Stepwise changes to a minibinder against adenosylcobinamide kinase

The target was adenosylcobinamide kinase from Eubacteriales, possibly a single domain of it, with this sequence: MSKTILITGGAASGKSRWAVSYFAACDYVLYLRTSDAVDADTMHRIEYGNKQNYVEWDIKTNVTSAPASYFTDHKFVIFDSLAAYTSNTIKEMCPDASAMTDELKKEIEKKIIGDVTEMYDTIMVKDGSMIIITLETGFSVTPADPAQAAFREILGAVNQRIANMSNEVYLSASGIQFNIK

The starting design was a 73-residue minibinder: SERQERLIRELREIVEYAQKNRADPAEVKKALRKFIKENGIDFSPHELKEIMRKLEENIEAMKELVEELIRSR

Structure prediction before any mutation:
Amino acid sequence: MSKTILITGGAASGKSRWAVSYFAACDYVLYLRTSDAVDADTMHRIEYGNKQNYVEWDIKTNVTSAPASYFTDHKFVIFDSLAAYTSNTIKEMCPDASAMTDELKKEIEKKIIGDVTEMYDTIMVKDGSMIIITLETGFSVTPADPAQAAFREILGAVNQRIANMSNEVYLSASGIQFNIK
Amino acid sequence: SERQERLIRELREIVEYAQKNRADPAEVKKALRKFIKENGIDFSPHELKEIMRKLEENIEAMKELVEELIRSR
Repeated sequence: MSKTILITGGAASGKSRWAVSYFAACDYVLYLRTSDAVDADTMHRIEYGNKQNYVEWDIKTNVTSAPASYFTDHKFVIFDSLAAYTSNTIKEMCPDASAMTDELKKEIEKKIIGDVTEMYDTIMVKDGSMIIITLETGFSVTPADPAQAAFREILGAVNQRIANMSNEVYLSASGIQFNIK
Repeated sequence: SERQERLIRELREIVEYAQKNRADPAEVKKALRKFIKENGIDFSPHELKEIMRKLEENIEAMKELVEELIRSR
């Protein structure tokens, strides 16, 4: 039975640790990093777990577009993170921050939601499980910088839509995870 | 069912061979993963974690858990 999971929370709240632990006994997990490198702590956890459980994960970095294209026979996927993916998509579609409009924000949101939908559809066909890691935006103050405010707005909207599409949603706070859906 | 009975027989053969040859946990894990893949058994991430945890404790406990999970399908 397929399972789609979103985990949200603040920076350093334990989201990646939880996701890695979730799949610890699974072989051939596709770990998609949406930035240029996996942070040292997360990489250490993956390497340690892979050794302890005699598994080998498929780790990809710089996943800035077409994330479903990385799927082959994988039934288990971690997408880390939606925040960096959103930042990269904004840079791609609006390289000049001053050119941001409400219409363009909606187009960016639509693109990101579409990319996640494609990943979720692929996992459902394979009867697999997938975790999307994101940054919670709901409890922070609105940034004064217009580019940061646009990022917060877009990611917040995307988070709400992805949470609605997901079978389960978790909030990670101070290293403790709460099922909130 | 006939499929369940076949799977349980295959699992028992894997465990018997492993015990007879004093296979280490890595060898058992590889054989078990191959068994699961070749037979298209769709264990969840949680079920896999429990199976591997039981194997580290006792190969007979792992066998009993996997038989139970197969029968529940």

Every structure and every effect on binding described here came from computational prediction, and none was measured.

The starting design met the target with its second and third helices and the loop between them. On helix 2, Ala26 and Lys29 lay against target Tyr54. Binder Lys29 also hydrogen-bonded to the target backbone at Gln52, and binder Arg33 did so at target Ala25 and Asn53. In the binder loop, Asp42 bonded to the backbone of target Met1 and formed a salt bridge with target Lys75, with target Asp127 close by. On helix 3, Pro45 sat among target Tyr22, Phe23, Cys26 and Phe76, while binder Lys49 touched target Ala25 and bonded to the backbone of target Ser21. Each mutant was built on the best design so far, called the template, and all changes were in the binder.

Arg33His/Lys37Arg/Asp42Asn raised predicted affinity over the starting design. His33 kept the backbone hydrogen bond to target Asn53, gave up the one to Ala25 and leaned on target Val55. Lys37 had lacked a steady partner, whereas Arg37 made a salt bridge with target Asp27. Asn42 lost the aspartate's links to target Met1 and Lys75 but hydrogen-bonded to both the backbone and side chain of target Asp127, so a neutral amide now paired with a group that the acid had probably repelled. Binder Lys49 also gained contact with target Tyr22. The gain could not be assigned to any one change, and all three were carried into the new template.

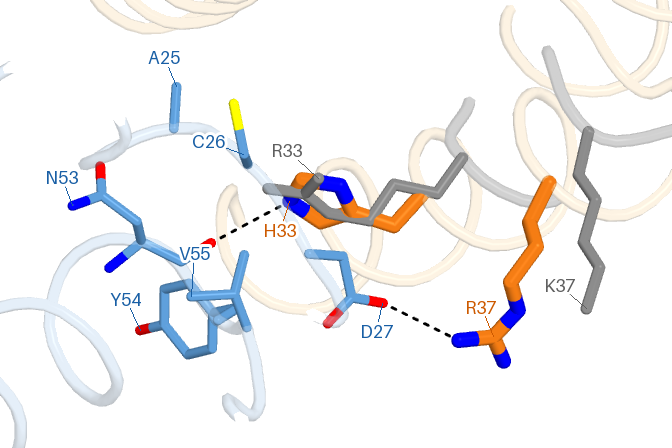
Arg33His and Lys37Arg near target Ala25, Asp27, Asn53 and Val55, with old side chains in gray, new ones in orange and target residues in blue. Throughout, dashed lines are the polar contacts of just the one model drawn; the discussion ignores those that don't recur across predictions.

With Lys29Met/Pro45Tyr, computed binding went down sharply. In the template, Lys29 bonded to the backbone of target Gln52 and rested on Tyr54, and binder Pro45 nestled among target Tyr22, Phe23, Cys26, Phe76 and Ser129. The mutant could not be placed reliably, leaving no new contacts to inspect. Methionine lacks lysine's hydrogen-bonding amine, and tyrosine may have been too large for the proline's site, but the two effects could not be separated. The template stayed as it was.

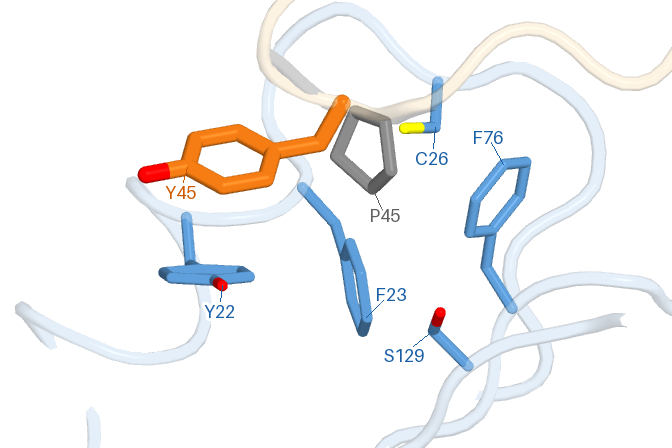
Pro45Tyr beside target Tyr22, Phe23, Cys26, Phe76 and Ser129.

Pro45Val, on its own, underperformed the template in silico by a wide margin and was dropped. The proline's packing in the largely aromatic target patch gave way to a complex with no dependable arrangement. Valine is nonpolar and close to proline in size, so hydrophobic character alone was evidently not enough. The patch may have suited the shape of the ring, or proline's restricted backbone may have helped to set up helix 3 as it emerged from the loop.

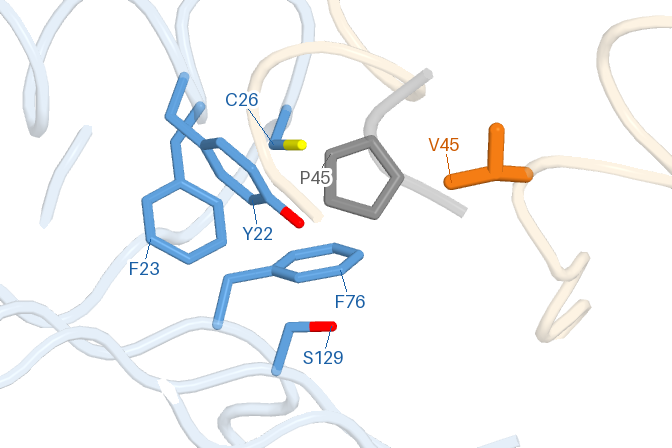
Pro45Val, overlaid on the template's pose, with target Tyr22, Phe23, Cys26, Phe76 and Ser129.

Lys30Ile/Arg37Val/Pro45Leu made predicted affinity fall steeply, and it was not kept. The changes replaced a lysine lying on target Tyr54, the arginine paired with target Asp27 and the proline in the aromatic patch. No trustworthy binding geometry emerged. Given the valine result at binder position 45, losing the proline might have been sufficient, although the other changes could have contributed.

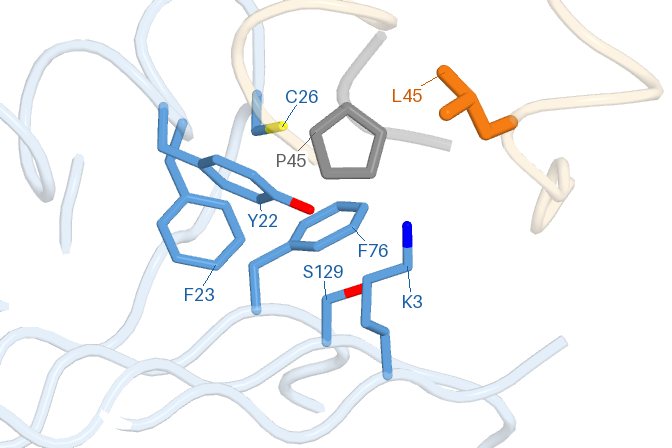
Pro45Leu, superimposed on the template's pose, near target Lys3, Tyr22, Phe23, Cys26 and Phe76.

Lys29Gln/Pro45Ala/Lys49Arg was expected to hurt binding greatly. Ala45 still touched target Tyr22 and Phe23 but no longer reached Cys26, Phe76 or Ser129, which suggested that a methyl group left the patch underfilled. Gln29 stayed on target Tyr54 without the bond to Gln52. At binder position 49, a backbone bond to target Ser21 and packing against Tyr22 were replaced by a bond to the backbone of Tyr22. Binder Leu48 also came away from target Ala25. The losses were spread across both helices, and the template was retained.

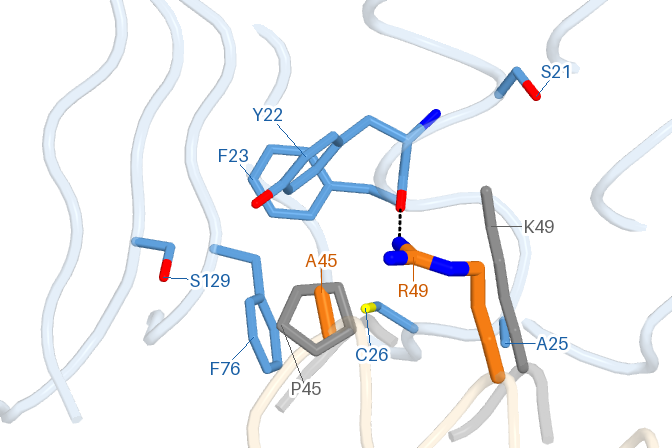
Pro45Ala and Lys49Arg with target Ser21, Tyr22, Phe23, Ala25, Cys26 and Phe76.

For Ala26Trp/Lys29Gln/Pro45Phe, computed binding went far down, and the mutant was set aside. Binder Ala26 and Lys29 had both rested on target Tyr54, but the mutant's position was too uncertain to show what replaced those contacts. A phenylalanine might have seemed a natural partner for the target's aromatic rings around binder position 45. It may instead have crowded them or lacked proline's backbone constraint, though the accompanying changes prevented a firm conclusion.

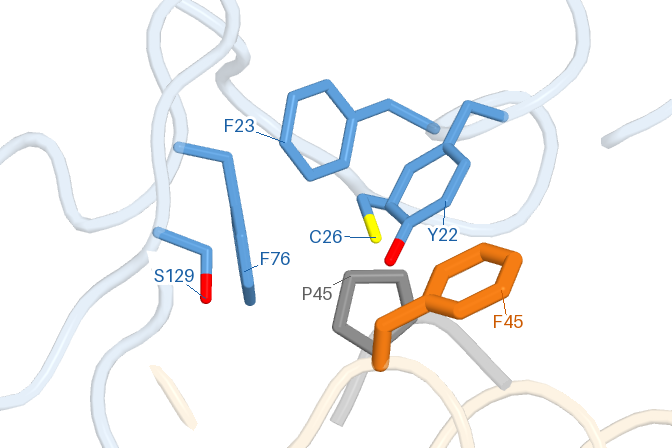
Pro45Phe and the target patch of Tyr22, Phe23, Cys26, Phe76 and Ser129.

His33Arg/Lys49Glu brought a large fall in predicted affinity. The restored Arg33 looked well engaged, keeping the histidine's contacts with target Asn53 and Val55 and adding backbone bonds to Ala25 and Tyr54. Binder Asn42 also gained contact with target Lys75. Glu49, however, lost the lysine's hold on target Ser21 and Tyr22 and only grazed Ala25, from which binder Leu48 also parted. A carboxylate cannot donate a hydrogen bond to a backbone carbonyl, so loosening along helix 3 was a plausible cause, though Lys49Glu was not tested alone. Neither change was adopted.

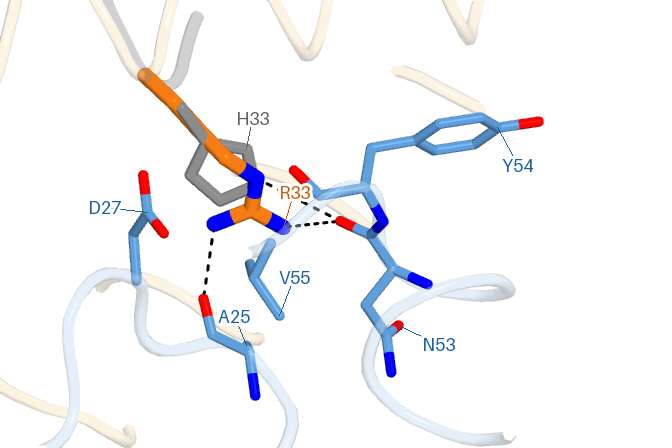
His33Arg next to target Ala25, Asp27, Asn53, Tyr54 and Val55.

The single change Leu48Ile outperformed the template in silico. Leucine had touched target Ala25, Cys26 and Phe76, and isoleucine kept Ala25 and Phe76, so the local contacts did not explain the gain. Farther away, binder His33 settled against target Asp27, and binder Arg37 now lay on target Tyr28 and formed a salt bridge with Asp73. In exchange, His33 lost its backbone bond to target Asn53, binder Asn42 lost its backbone bond to target Asp127, and binder Lys49 left target Tyr22. Moving the side chain's branch closer to the backbone may have let the whole binder seat a little differently. This mutant became the template.

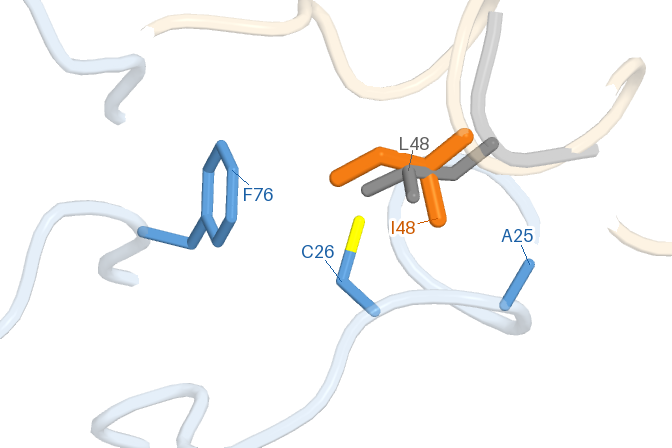
Leu48Ile facing target Ala25, Cys26 and Phe76.

Arg37Ala lowered computed binding and was not carried forward. Alanine made no lasting contact with the target, whereas arginine had lain along target Tyr28 and paired with Asp73. As a lone change, it showed that the arginine contributed, presumably through its reach, its charge or both.

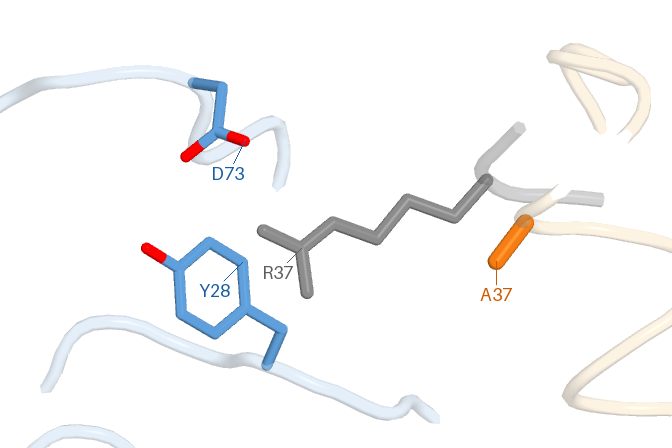
Arg37Ala with target Tyr28 and Asp73.

Arg37Ile was likewise expected to hurt binding, so the arginine stayed. Isoleucine did find a contact, against target Asp27, but lost those with Tyr28 and Asp73. A nonpolar group beside an acidic residue was apparently a poor substitute for a salt bridge and packing on an aromatic ring.

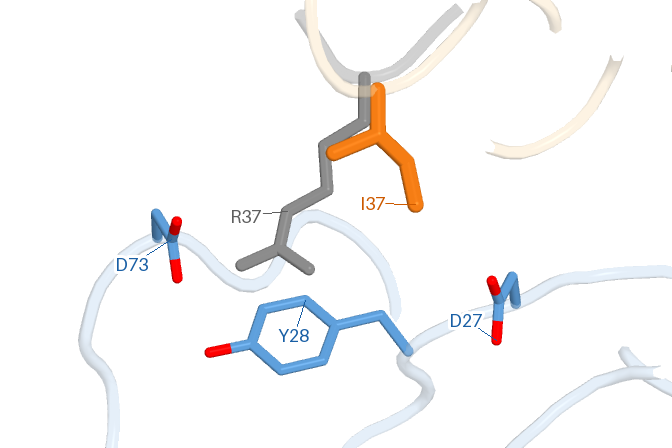
Arg37Ile near target Asp27, Tyr28 and Asp73.

With Arg37Glu, predicted affinity fell a long way, and the template again stood. No reliable complex was obtained. The change put a negative charge where arginine had paired with target Asp73, with target Asp27 also nearby. Repulsion from these acids would account for charge reversal costing more than the neutral alanine or isoleucine.

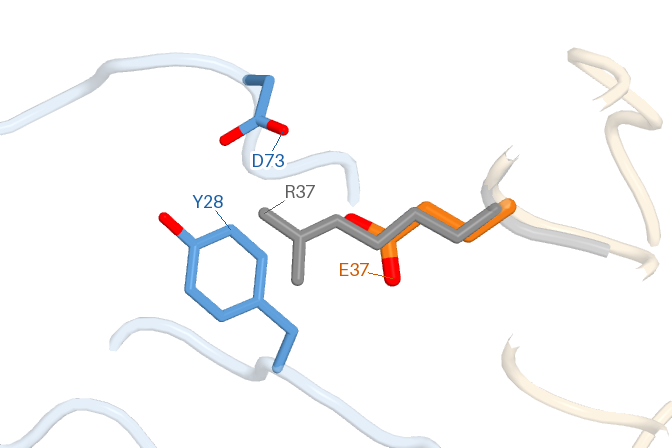
Arg37Glu, placed on the template's pose, beside target Tyr28 and Asp73.

Ile41Leu/Asn42Leu/Lys49Gln underperformed in silico and was discarded. Leu41 gained a hydrogen bond from its backbone to target Lys75, which Ile41 had only brushed. Leu42 still lay against target Lys75 and Asp127 but could not make the asparagine's hydrogen bonds to them, and binder Gln49 kept only a trace of the lysine's contact with target Ala25. Placing a hydrocarbon between two charged residues was a likely cost, as was the weaker contact on helix 3.

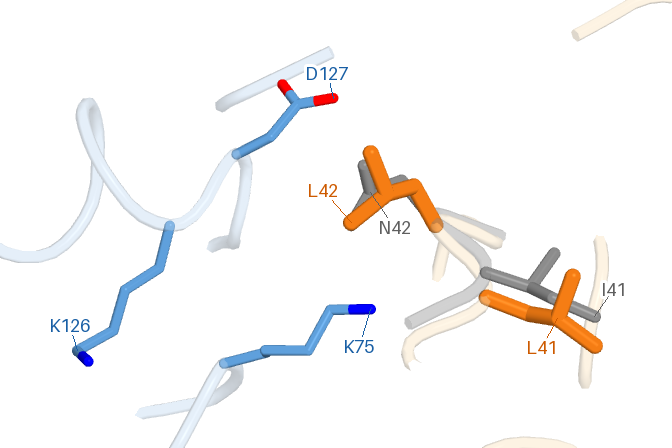
Asn42Leu and Ile41Leu with target Lys75, Lys126 and Asp127.

Ala26Leu/Arg37Leu sent computed binding down steeply, leaving the template unchanged. Leu26 rested on target Tyr54 as alanine had, while Leu37 lost target Tyr28 and Asp73 and found no steady replacement. That loss agreed with the other substitutions of Arg37. The contacts did not reveal why the fall exceeded those for alanine and isoleucine, and either leucine could have been responsible.

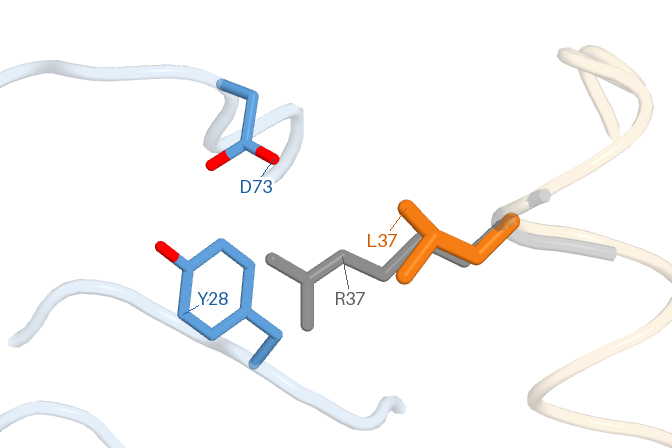
Arg37Leu opposite target Tyr28 and Asp73.

Lys30Val/His33Asn/Gly40Tyr was expected to hurt binding severely and was not retained. Contact thinned at every changed site. Val30 scarcely reached target Tyr54, on which the lysine had lain. Asn33 only skimmed target Ala25, Asp27 and the stretch from Asn53 to Val55, where the histidine ring had pressed against Asp27 and Val55. Tyr40 lost the glycine's backbone hydrogen bond to target Lys75 and hardly met that residue. The smaller helix side chains probably fell short of the surface, and replacing glycine may have altered the loop.

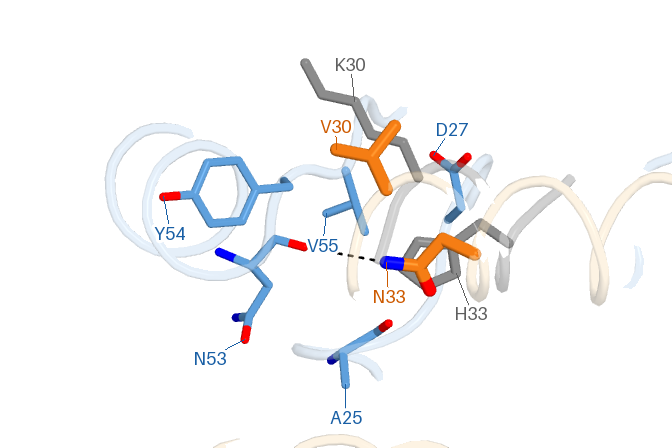
His33Asn and Lys30Val near target Ala25, Asp27, Asn53, Tyr54 and Val55.

Lys30Glu/His33Ile/Arg37Val heavily underperformed the template in silico and was also dropped. Its placement on the target was uncertain. The replaced side chains had run along one face of helix 2, with Lys30 on target Tyr54, His33 on target Asp27 and Val55, and Arg37 on target Tyr28 and Asp73. Besides disturbing that packing, the changes made the helix more negative, which probably suited the nearby target acids poorly.

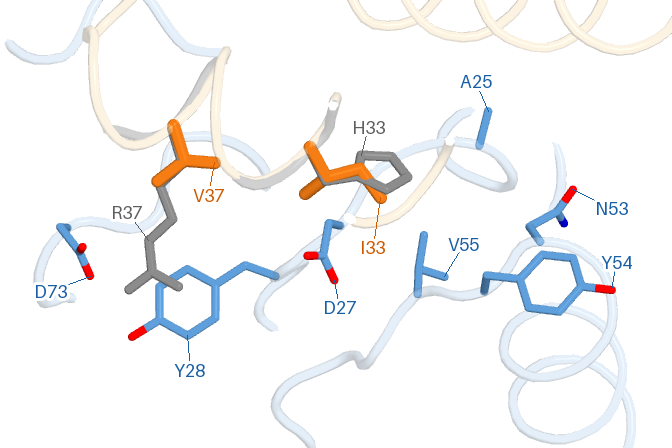
His33Ile and Arg37Val, overlaid on the template's pose, with target Asp27, Tyr28, Tyr54, Val55 and Asp73.

With Ala26Gly/Gly40Asp, predicted affinity rose, and both changes were kept. Gly40 had bonded to target Lys75 through its backbone, and Asp40 engaged the same lysine in a salt bridge. Gly26 retained little of the alanine's contact with target Tyr54. The new charge pair seemed the likelier source of the gain, but neither change was tested separately.

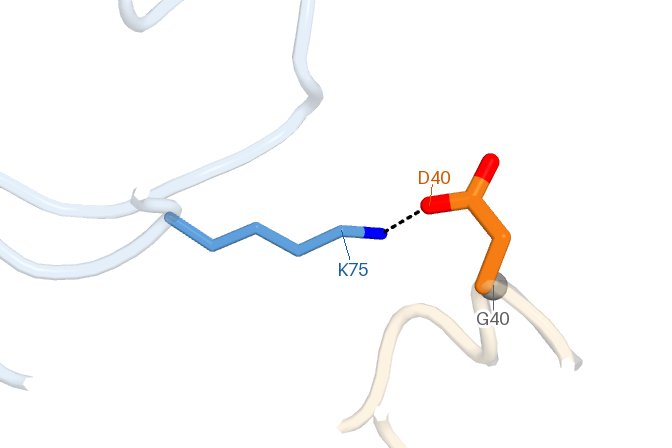
Gly40Asp beside target Lys75.

That mutant was the best design overall, with predicted binding far above that of the starting design. It carried Ala26Gly/Arg33His/Lys37Arg/Gly40Asp/Asp42Asn/Leu48Ile, and its interface was modelled with confidence. Its sequence was: SERQERLIRELREIVEYAQKNRADPGEVKKALHKFIRENDINFSPHEIKEIMRKLEENIEAMKELVEELIRSR

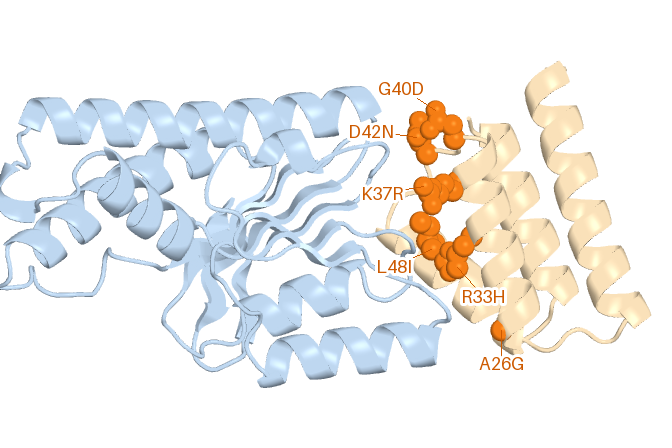
The whole final complex, with the target in pale blue, the binder in pale orange and side chains that differ from the start as orange spheres.

The predictions favored a binder with a compact nonpolar anchor on helix 3. Pro45 fitted against target Tyr22, Phe23, Cys26, Phe76 and Ser129, and every mutant that replaced it fared far worse, although only valine was tried alone. Beside it, isoleucine was preferred to leucine at position 48, and in the final model it covered target Ala25, Cys26 and Phe76. On helix 2, the clearest preference was for a long, positive side chain at position 37, where arginine lay on target Tyr28 and paired with Asp73. The same helix presented His33 to target Asp27 and Val55, and both Lys29 and Lys30 to target Tyr54.

In the binder loop, the favored arrangement was an acid at position 40 to meet target Lys75 and a neutral amide at position 42 between target Lys75 and Asp127, though both came from combined changes. The predictions argued most directly against replacing Pro45 and against nonpolar or, especially, acidic residues at position 37. More tentatively, they disfavored a nonpolar residue at 42, smaller side chains at 30 and 33, and replacement of Lys29 or Lys49, even though Lys49 was not among the final design's steady contacts.